# Building a minibinder along a strand of SixA

An exposed protein strand poses a double chemical problem. A partner must match its backbone hydrogen bonds while also accommodating the greasy, polar and charged side chains that project from either face. Here the strand belongs to the phosphohistidine phosphatase SixA, from the Bacteroidota/Chlorobiota group, and the partner is a 91-residue minibinder. All structures and binding outcomes below are computed, with none measured in the lab.

Target sequence: MHLWILRHGEALRPPHVDDADRPLSDVGMRQANAAAVAISKLEVLEEIWTSPLLRARQTSDAFARACTGVPVRVVEELAPGTRPRTIVDLLRTSQTKSVLLVTHEPLSSDLTSFLAAGDGSLHVEFTPCTLALLAFGRDIRKGGGIIRAFLPPEAILHQRITHRS

Starting binder: GKFTFDLYVNMSNLSKEEREEILRELEEIKKMNLEEMVKNLVKLIKKYRKKGAKIFAEVEMEDVSPEEEEKIRKEFSKVKNVKVKKVKKNN

Co-folded model of the target and the binder:
Amino acid sequence: MHLWILRHGEALRPPHVDDADRPLSDVGMRQANAAAVAISKLEVLEEIWTSPLLRARQTSDAFARACTGVPVRVVEELAPGTRPRTIVDLLRTSQTKSVLLVTHEPLSSDLTSFLAAGDGSLHVEFTPCTLALLAFGRDIRKGGGIIRAFLPPEAILHQRITHRS
Amino acid sequence: GKFTFDLYVNMSNLSKEEREEILRELEEIKKMNLEEMVKNLVKLIKKYRKKGAKIFAEVEMEDVSPEEEEKIRKEFSKVKNVKVKKVKKNN
């Protein structure tokens, strides 16, 4: 079982906009697009679970476009304020072999530490659009995850070259 | 004709120096004619895969002759995980 944990892309902070309605910046959109293409070439995702907040939904939309036919589910528990155990309980009721979670700090770091180390002792930093891959040989449980990848957006290069003749 | 190359590289196994070098090499490749550009893109993919990079690329061709298309496809057939397609003009 593969669990991908993604912090949403860089978001704007416009004046007088509720936190839930903060959109991605242009940089955040490019981050999300690059990450989405990279994962689509590495793995066939079965599901995408996203926080209901706009910046997370916009990030997950990039994945829905790159990973054709993969269902996207809005999962309220991926919003800020949720404890890792709640997410683990939801995942344990799922039969998926490959799922992407689009969420926020501190949940992305806390969930990664909980699953890999069994507690909050692992020091990881999710900058916007940082992606982690955890693998489980058996059921998802605390301390049972093997970190297979940890990819900040600068570790994913995308370059376009055009020639006209 | 129009040739578009999209390169996607997971650089986590590359040093900082290697990450900077790939960018410089890509800037030099941008200056080449099409034939040299294609050959050097293939060499770049091979070089950085040997260094541990995971690489995917997409090639799009628009309004290219069948002879040019065949040459491009032959070169990219030398490396895996390169998607090559010919696109029709959009309205």
């Amino acid at each position: 079982m593969h669990l991908w944990i993604l912090r949403h892309g860089e978001a704007l902070r416009p004046p007088h906009v509720d936190d839930a309605d903060r959109p991605l910046s242009d940089v955040g959109m490019r981050q999300a697009n690059a990450a989405a293409v990279a994962i689509s070439k590495l793995e066939v995702l079965e599901e995408i679970w996203t926080s209901p907040l706009l910046r997370a939904r916009q990030t997950s939309d990039a994945f829905a476009r790159a990973c054709t036919g993969v269902p996207v589910r809005v999962v309220e528990e991926l919003a800020p304020g949720t404890r890792p155990r709640t997410i683990v309980d939801l995942l344990r009721t799922s039969q998926t072999k490959s799922v992407l979670l689009v969420t926020h700090e501190p949940l992305s770091s806390d969930l990664t530490s909980f699953l890999a180390a069994g507690d909050g002792s692992l020091h990881v930093e999710f900058t916007p659009c940082t992606l982690a891959l955890l693998a489980f040989g058996r059921d998802i449980r605390k301390g049972g995850g093997i970190i297979r990848a940890f990819l900040p957006p600068e570790a994913i290069l995308h370059q376009r070259i055009t020639h006209r003749s | 004709g129009k040739f578009t190359f999209d390169l996607y590289v997971n650089m986590s196994n590359l040093s900082k120096e290697e990450r900077e070098e790939i960018l410089r090499e890509l800037e030099e490749i941008k200056k080449m004619n099409l034939e040299e550009m294609v050959k050097n893109l293939v060499k770049l993919i091979k070089k950085y895969r040997k260094k541990g990079a995971k690489i995917f690329a997409e090639v799009e061709m628009e309004d290219v002759s069948p002879e040019e298309e065949e040459k491009i496809r032959k070169e990219f057939s030398k490396v895996k995980n390169v998607k090559v397609k010919k696109v029709k003009k959009n309205n």

The binder's first strand runs antiparallel to the target's stretch from A155 to S165. Two binder helices cover target L157, Q159, I161 and H163, while its second strand approaches K41 on a target helix. Each trial mutates the parent, meaning the best binder so far.

## K2E and T4I

Does a binder carrying K2E and T4I hold the target better or worse than the parent? Neither; predicted binding is about the same, and the parent stays. On the first strand, E2 replaces a like-charge encounter with target R164 by a salt bridge, and I4 rests against target R160 as threonine did. The contacts do not explain why the improved charge match brings no gain.

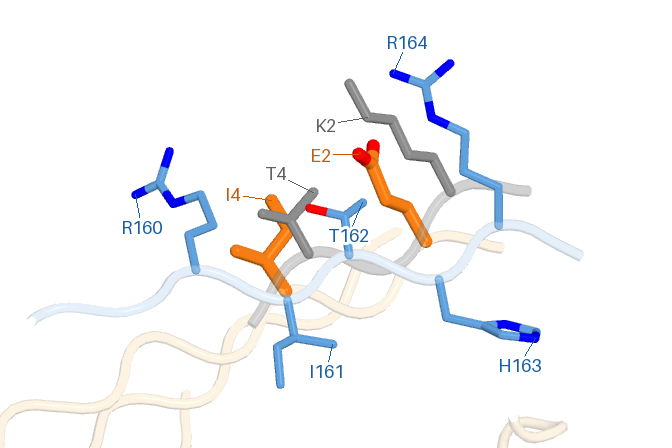
K2E and T4I beside target R160 to R164, with old side chains gray, new ones orange and target residues blue. These views use one predicted model apiece and draw its polar contacts as dashes; only those that persist from model to model count as bonds in the text.

## M11L, K54F and V87I

Do M11L, K54F and V87I enhance binding? No, predicted binding is essentially unaltered, so none is kept. In the loop after the first strand, L11 preserves methionine's backbone bond to target A155 and its contact with L157. It adds packing against A155, while binder V9 loses touch with L157. Positions 54 and 87 make no lasting target contact before or after.

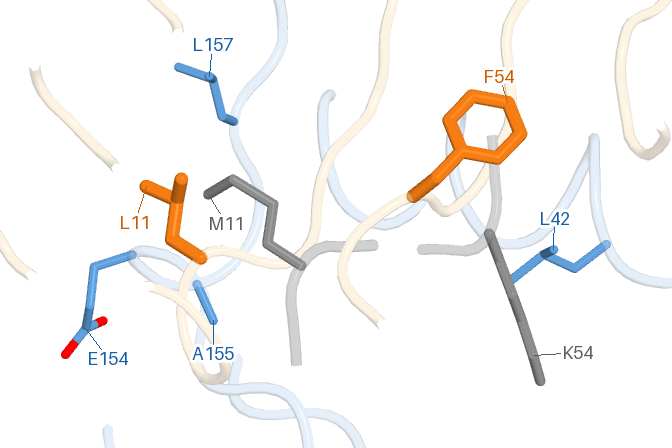
M11L and K54F, shown with target L42, E154, A155 and L157.

## M11F, L23Q and K30I

Are M11F, L23Q and K30I together beneficial, detrimental or neutral? Detrimental, by prediction, and the parent stands. Binder M11 and L23 originally cover target L157, and K30 lies against I161. The variant cannot be placed reliably, so its contacts are unknown. A rigid ring and a polar amide may suit the greasy L157 poorly.

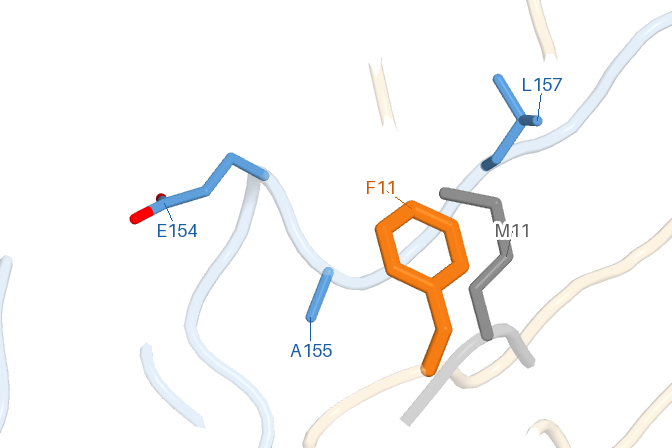
M11F with target E154, A155 and L157.

## T4I, N10I and I22L

Are T4I, N10I and I22L harmful or helpful to the complex? Very helpful in the prediction, and this becomes the parent. Binder N10 only grazes target L151 and A155, whereas I10 nestles against A38, L42 and L151. I4 and the helix residue L22 keep their predecessors' partners, target R160 and L157. Matching a hydrophobic patch with isoleucine at position 10 is the likeliest explanation, though that mutation is not tested alone.

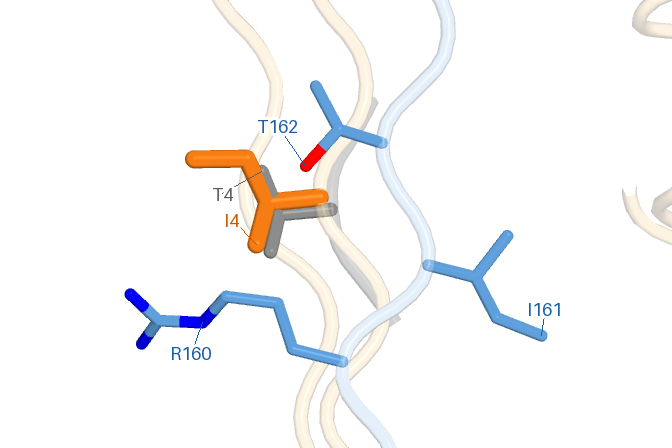
T4I beside target R160, I161 and T162.

## L7Y, I10V and M11E

Is complex formation favored or disfavored by L7Y, I10V and M11E? Strongly disfavored, the prediction says, so all are dropped. In the parent, L7 pairs with the backbone of target Q159, I10 meets the hydrophobic patch and M11 covers L157. No dependable arrangement emerges for the variant. Added bulk at 7, shorter reach at 10 or charge at 11 could each contribute.

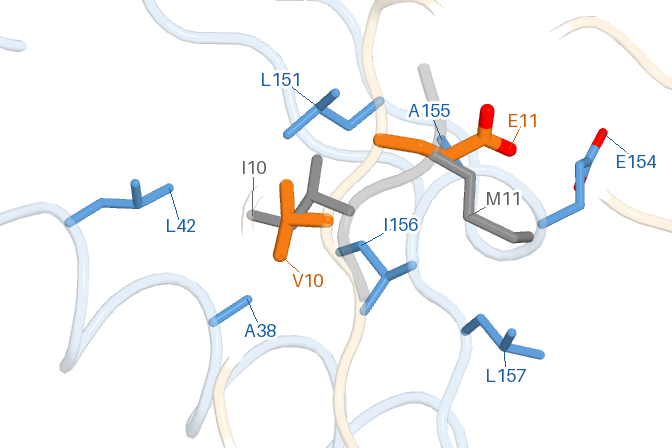
I10V and M11E near target A38, L42, L151 and E154 to L157.

## K2E and V9T

Would the K2E and V9T variant bind better or worse than the parent? Worse; predicted binding drops, and it is set aside. E2 again forms a salt bridge with target R164. T9 keeps valine's backbone bond to target L157 but loses its side-chain packing, and binder L22 and F5 lose contact with L157 and I161, respectively. Since K2E appeared tolerated earlier, suspicion falls on the hydroxyl placed beside L157.

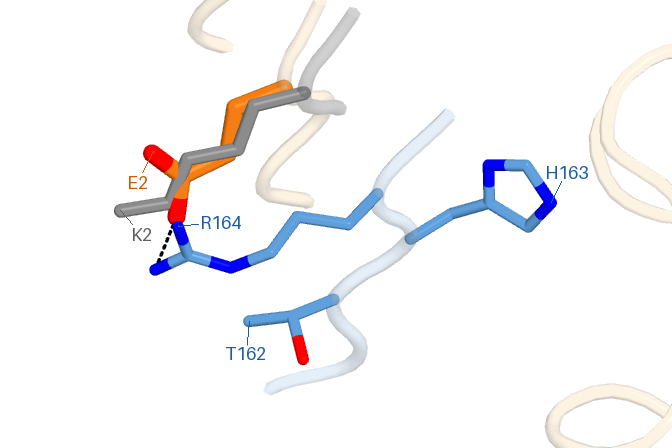
K2E beside target T162, H163 and R164.

## F5T and L22E

Do F5T and L22E strengthen binding? No, they sharply reduce predicted binding and are discarded. T5 still pairs with the backbone of target I161, but no longer covers its side chain as phenylalanine did. E22 remains against target L157, putting a carboxylate where leucine offered hydrocarbon. Both mutations plausibly weaken the greasy cover over this face of the strand.

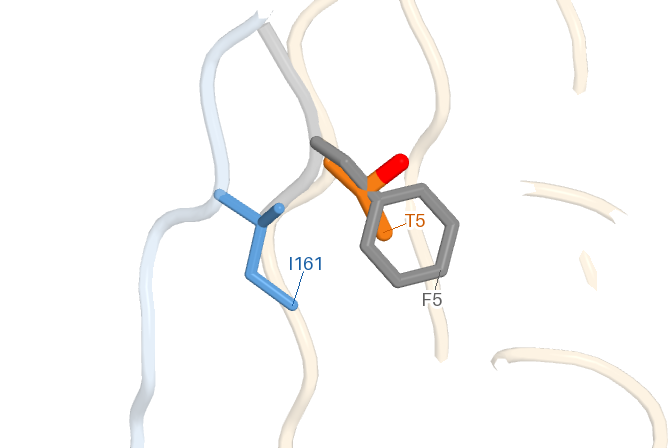
F5T beside target I161.

## E58D and V64F

Which label fits E58D with V64F: beneficial, detrimental or neutral? Beneficial, as predicted, and both pass into the new parent. On the second strand, the shorter D58 retains the salt bridge to target K41, and binder Y8 now leans against that lysine too. Loop residue 64 goes from no lasting contact to brushing target S165. A snugger fit around K41 may matter, but the two mutations' effects cannot be separated.

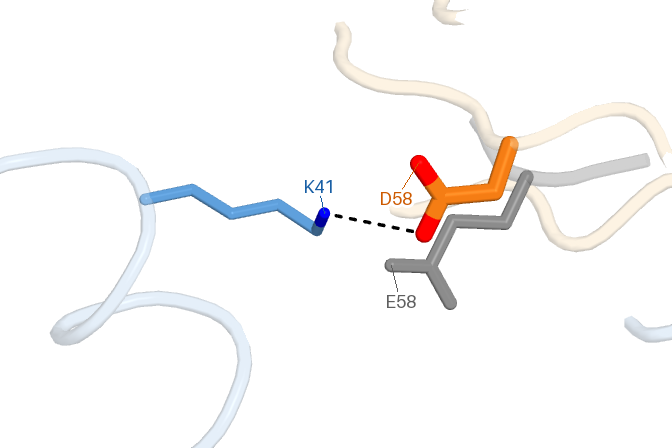
E58D beside target K41.

## D6T and Y8F

Do D6T and Y8F harm or help the complex? They are predicted to harm it, leaving the parent in place. Binder D6 forms a salt bridge with target R160 and a hydrogen bond with H158, while T6 merely skims them. F8 preserves tyrosine's packing against target V37, K41 and H158 but loses its hydrogen bond to H158. The missing polar links probably account for the decline.

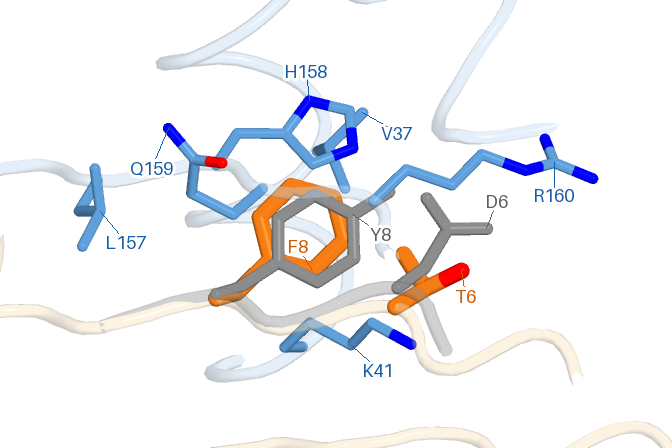
D6T and Y8F with target V37, K41 and L157 to R160.

## D6S and L34W

Do D6S and L34W favor complex formation? They disfavor it in the model and are not retained. Small, uncharged S6 gives up aspartate's bonds to target H158 and R160. On the second helix, W34 only grazes target H163, which leucine sat firmly against, and binder F3 loses its packing there too. Lost charge pairing and an ill-fitting ring are both plausible causes.

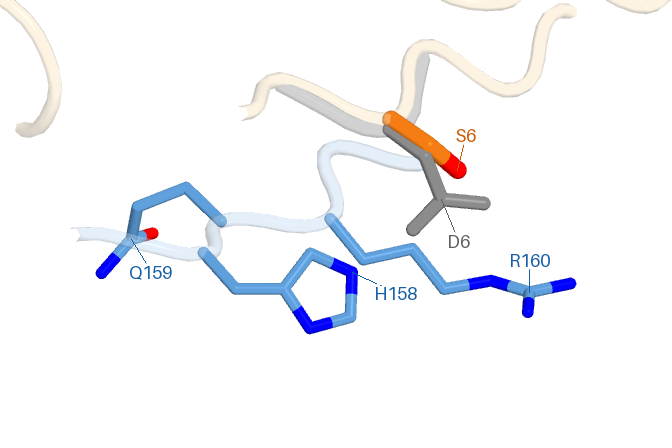
D6S beside target H158, Q159 and R160.

## L22Y, L26H and K30Y

Would L22Y, L26H and K30Y make a better or worse binder to order? Much worse, by prediction, so the parent remains. Along the first helix, Y22 extends from target L157 to Q159, and H26 from Q159 to I161. Y30 stays against I161 but loses lysine's hydrogen bond to Q159. Binder F5 and V9 meanwhile lose their packing against I161 and L157, suggesting that the rings crowd out existing contacts.

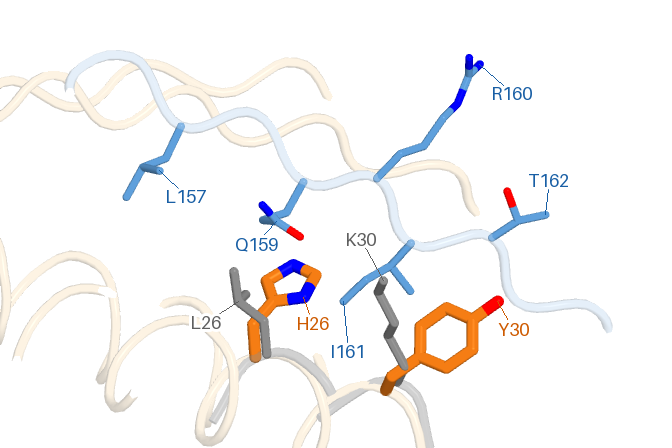
L26H and K30Y with target L157 and Q159 to T162.

## N33S and M61L

Is binding enhanced by N33S and M61L? No, it is predicted to stay about level, and neither is adopted. Loop residue 33 brushes target H163 as either asparagine or serine, and second-strand residue 61 has no persistent target contact in either form. These conservative swaps seem too peripheral to matter.

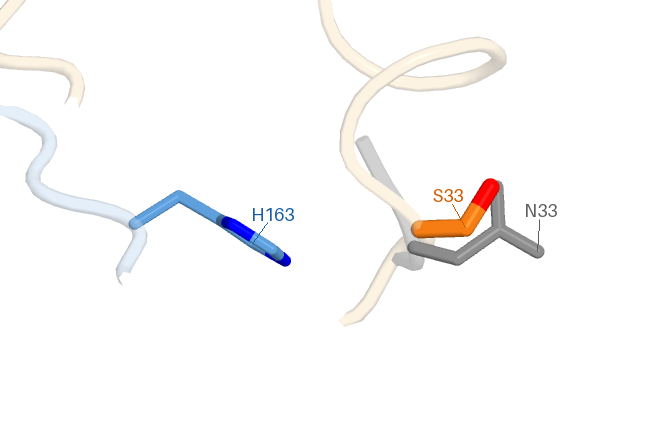
N33S near target H163.

## I10P and N33P

Do I10P and N33P count as beneficial, detrimental or neutral? Severely detrimental in the prediction, and both are rejected. P10 abandons target A38, L42 and L151 for I156, while binder Y8 loses its K41 contact and H158 hydrogen bond. P33 skims target H163 as asparagine did. Proline generally distorts strands, so position 10 is the likelier source of trouble.

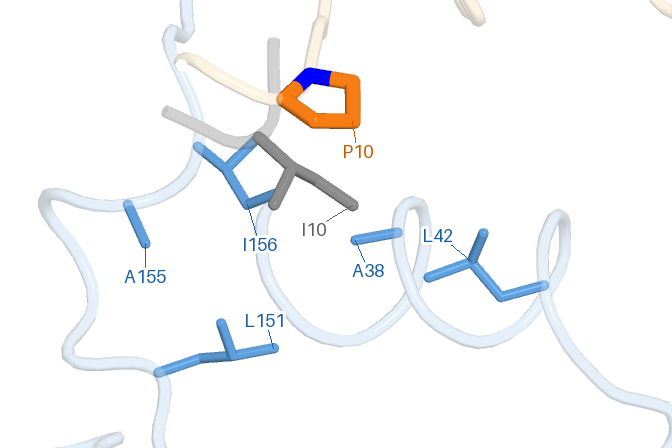
I10P with target A38, L42, L151, A155 and I156.

## D6E and Y8K

Is the combination of D6E and Y8K helpful or harmful? Very harmful to the modelled complex, so the parent is kept. E6 preserves aspartate's bonds to target H158 and R160. K8 still touches target V37 and H158, but loses tyrosine's hydrogen bond and K41 contact, and the salt bridge from binder D58 to K41 disappears. A positive charge near the target's lysine is a likely cause.

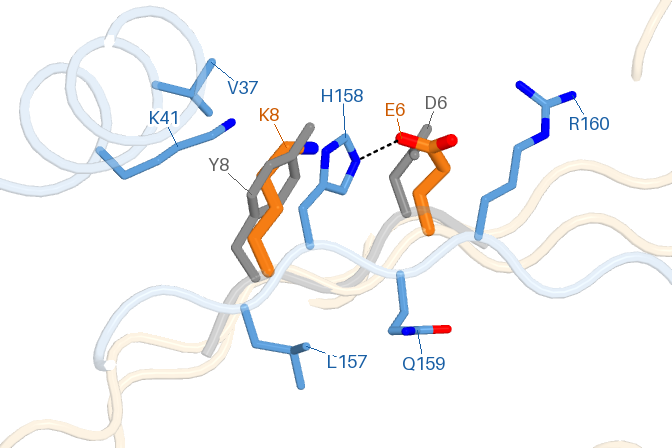
D6E and Y8K with target V37, K41 and L157 to R160.

## K2E, N13G and L26I

Is the complex favored or disfavored by K2E, N13G and L26I? Neither; predicted formation is about unchanged, and so is the choice of parent. E2 again pairs with target R164, loop position 13 stays clear of the target, and I26 adds I161 to leucine's Q159 contact. Binder D6 and I10 lose packing against target R160 and L151, perhaps offsetting any gain.

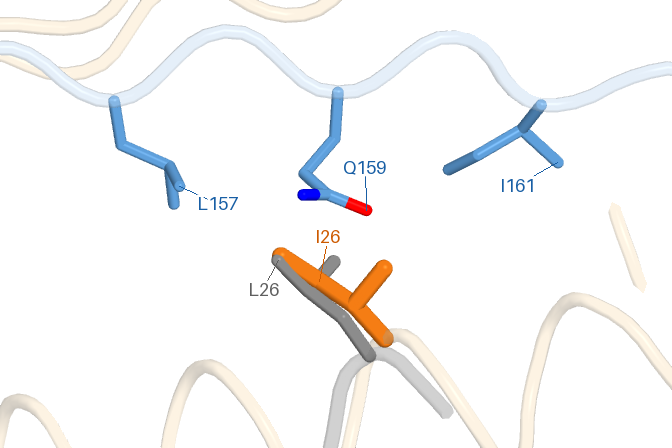
L26I with target L157, Q159 and I161.

## F3L and F56Y

Does the F3L and F56Y variant bind better or worse than the parent? Worse; computed binding falls, and it is not carried forward. L3 keeps the backbone bond to target H163 but lacks phenylalanine's side-chain contact. Y56 stays against target K41 while losing L42, and binder I10 loses L151. Less hydrophobic coverage in both places may explain the drop.

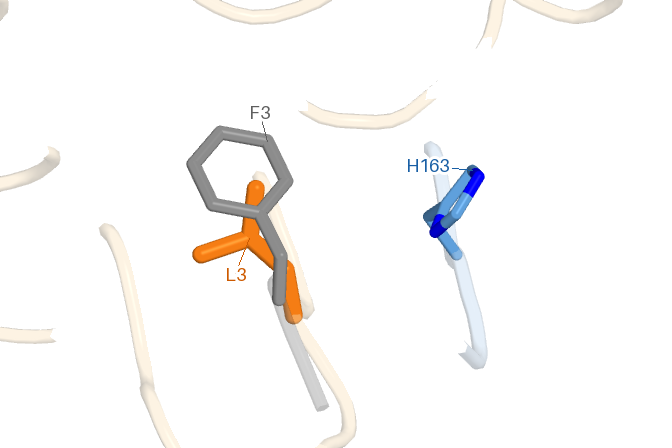
F3L beside target H163.

## What this target wants

The best design carries T4I, N10I, I22L, E58D and V64F. It is predicted to bind far better than the start, with a confidently modelled interface.

Its sequence: GKFIFDLYVIMSNLSKEEREELLRELEEIKKMNLEEMVKNLVKLIKKYRKKGAKIFADVEMEDFSPEEEEKIRKEFSKVKNVKVKKVKKNN

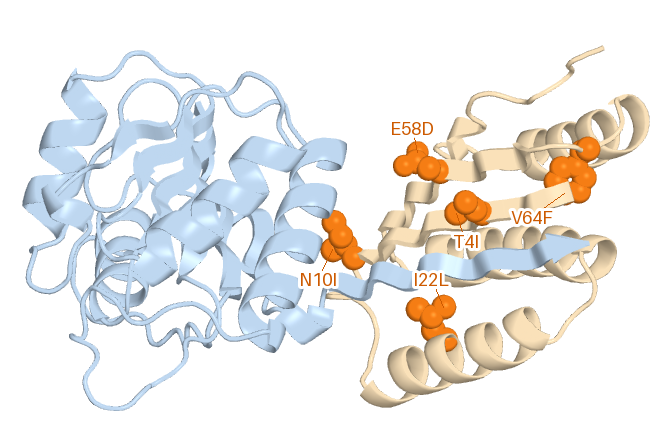
The whole final complex, with the target pale blue, the binder pale orange and side chains that differ from the start as orange spheres.

The predictions favor an unbroken first strand, paired to the target's backbone through binder positions 1, 3, 5, 7, 9 and 11. On one face, they favor phenylalanines at 3 and 5 against target H163 and I161, and aliphatic residues at 9, 11, 22 and 23 around L157. Binder L26, K30, L34 and M37 complete that cover.

On the other face, they favor isoleucine at 10 for target A38, L42 and L151, an acid at 6 for H158 and R160, and tyrosine at 8 for V37, K41 and H158. Binder F56 and D58 flank target K41. Charge matching at position 2 shows no clear predicted benefit.

Most of these preferences are inferred from combined mutations. With that caution, the predictions argue against polar replacements around target L157 and I161, proline in the pairing strand, positive charge beside target K41, and bulky rings on the helices that face the target.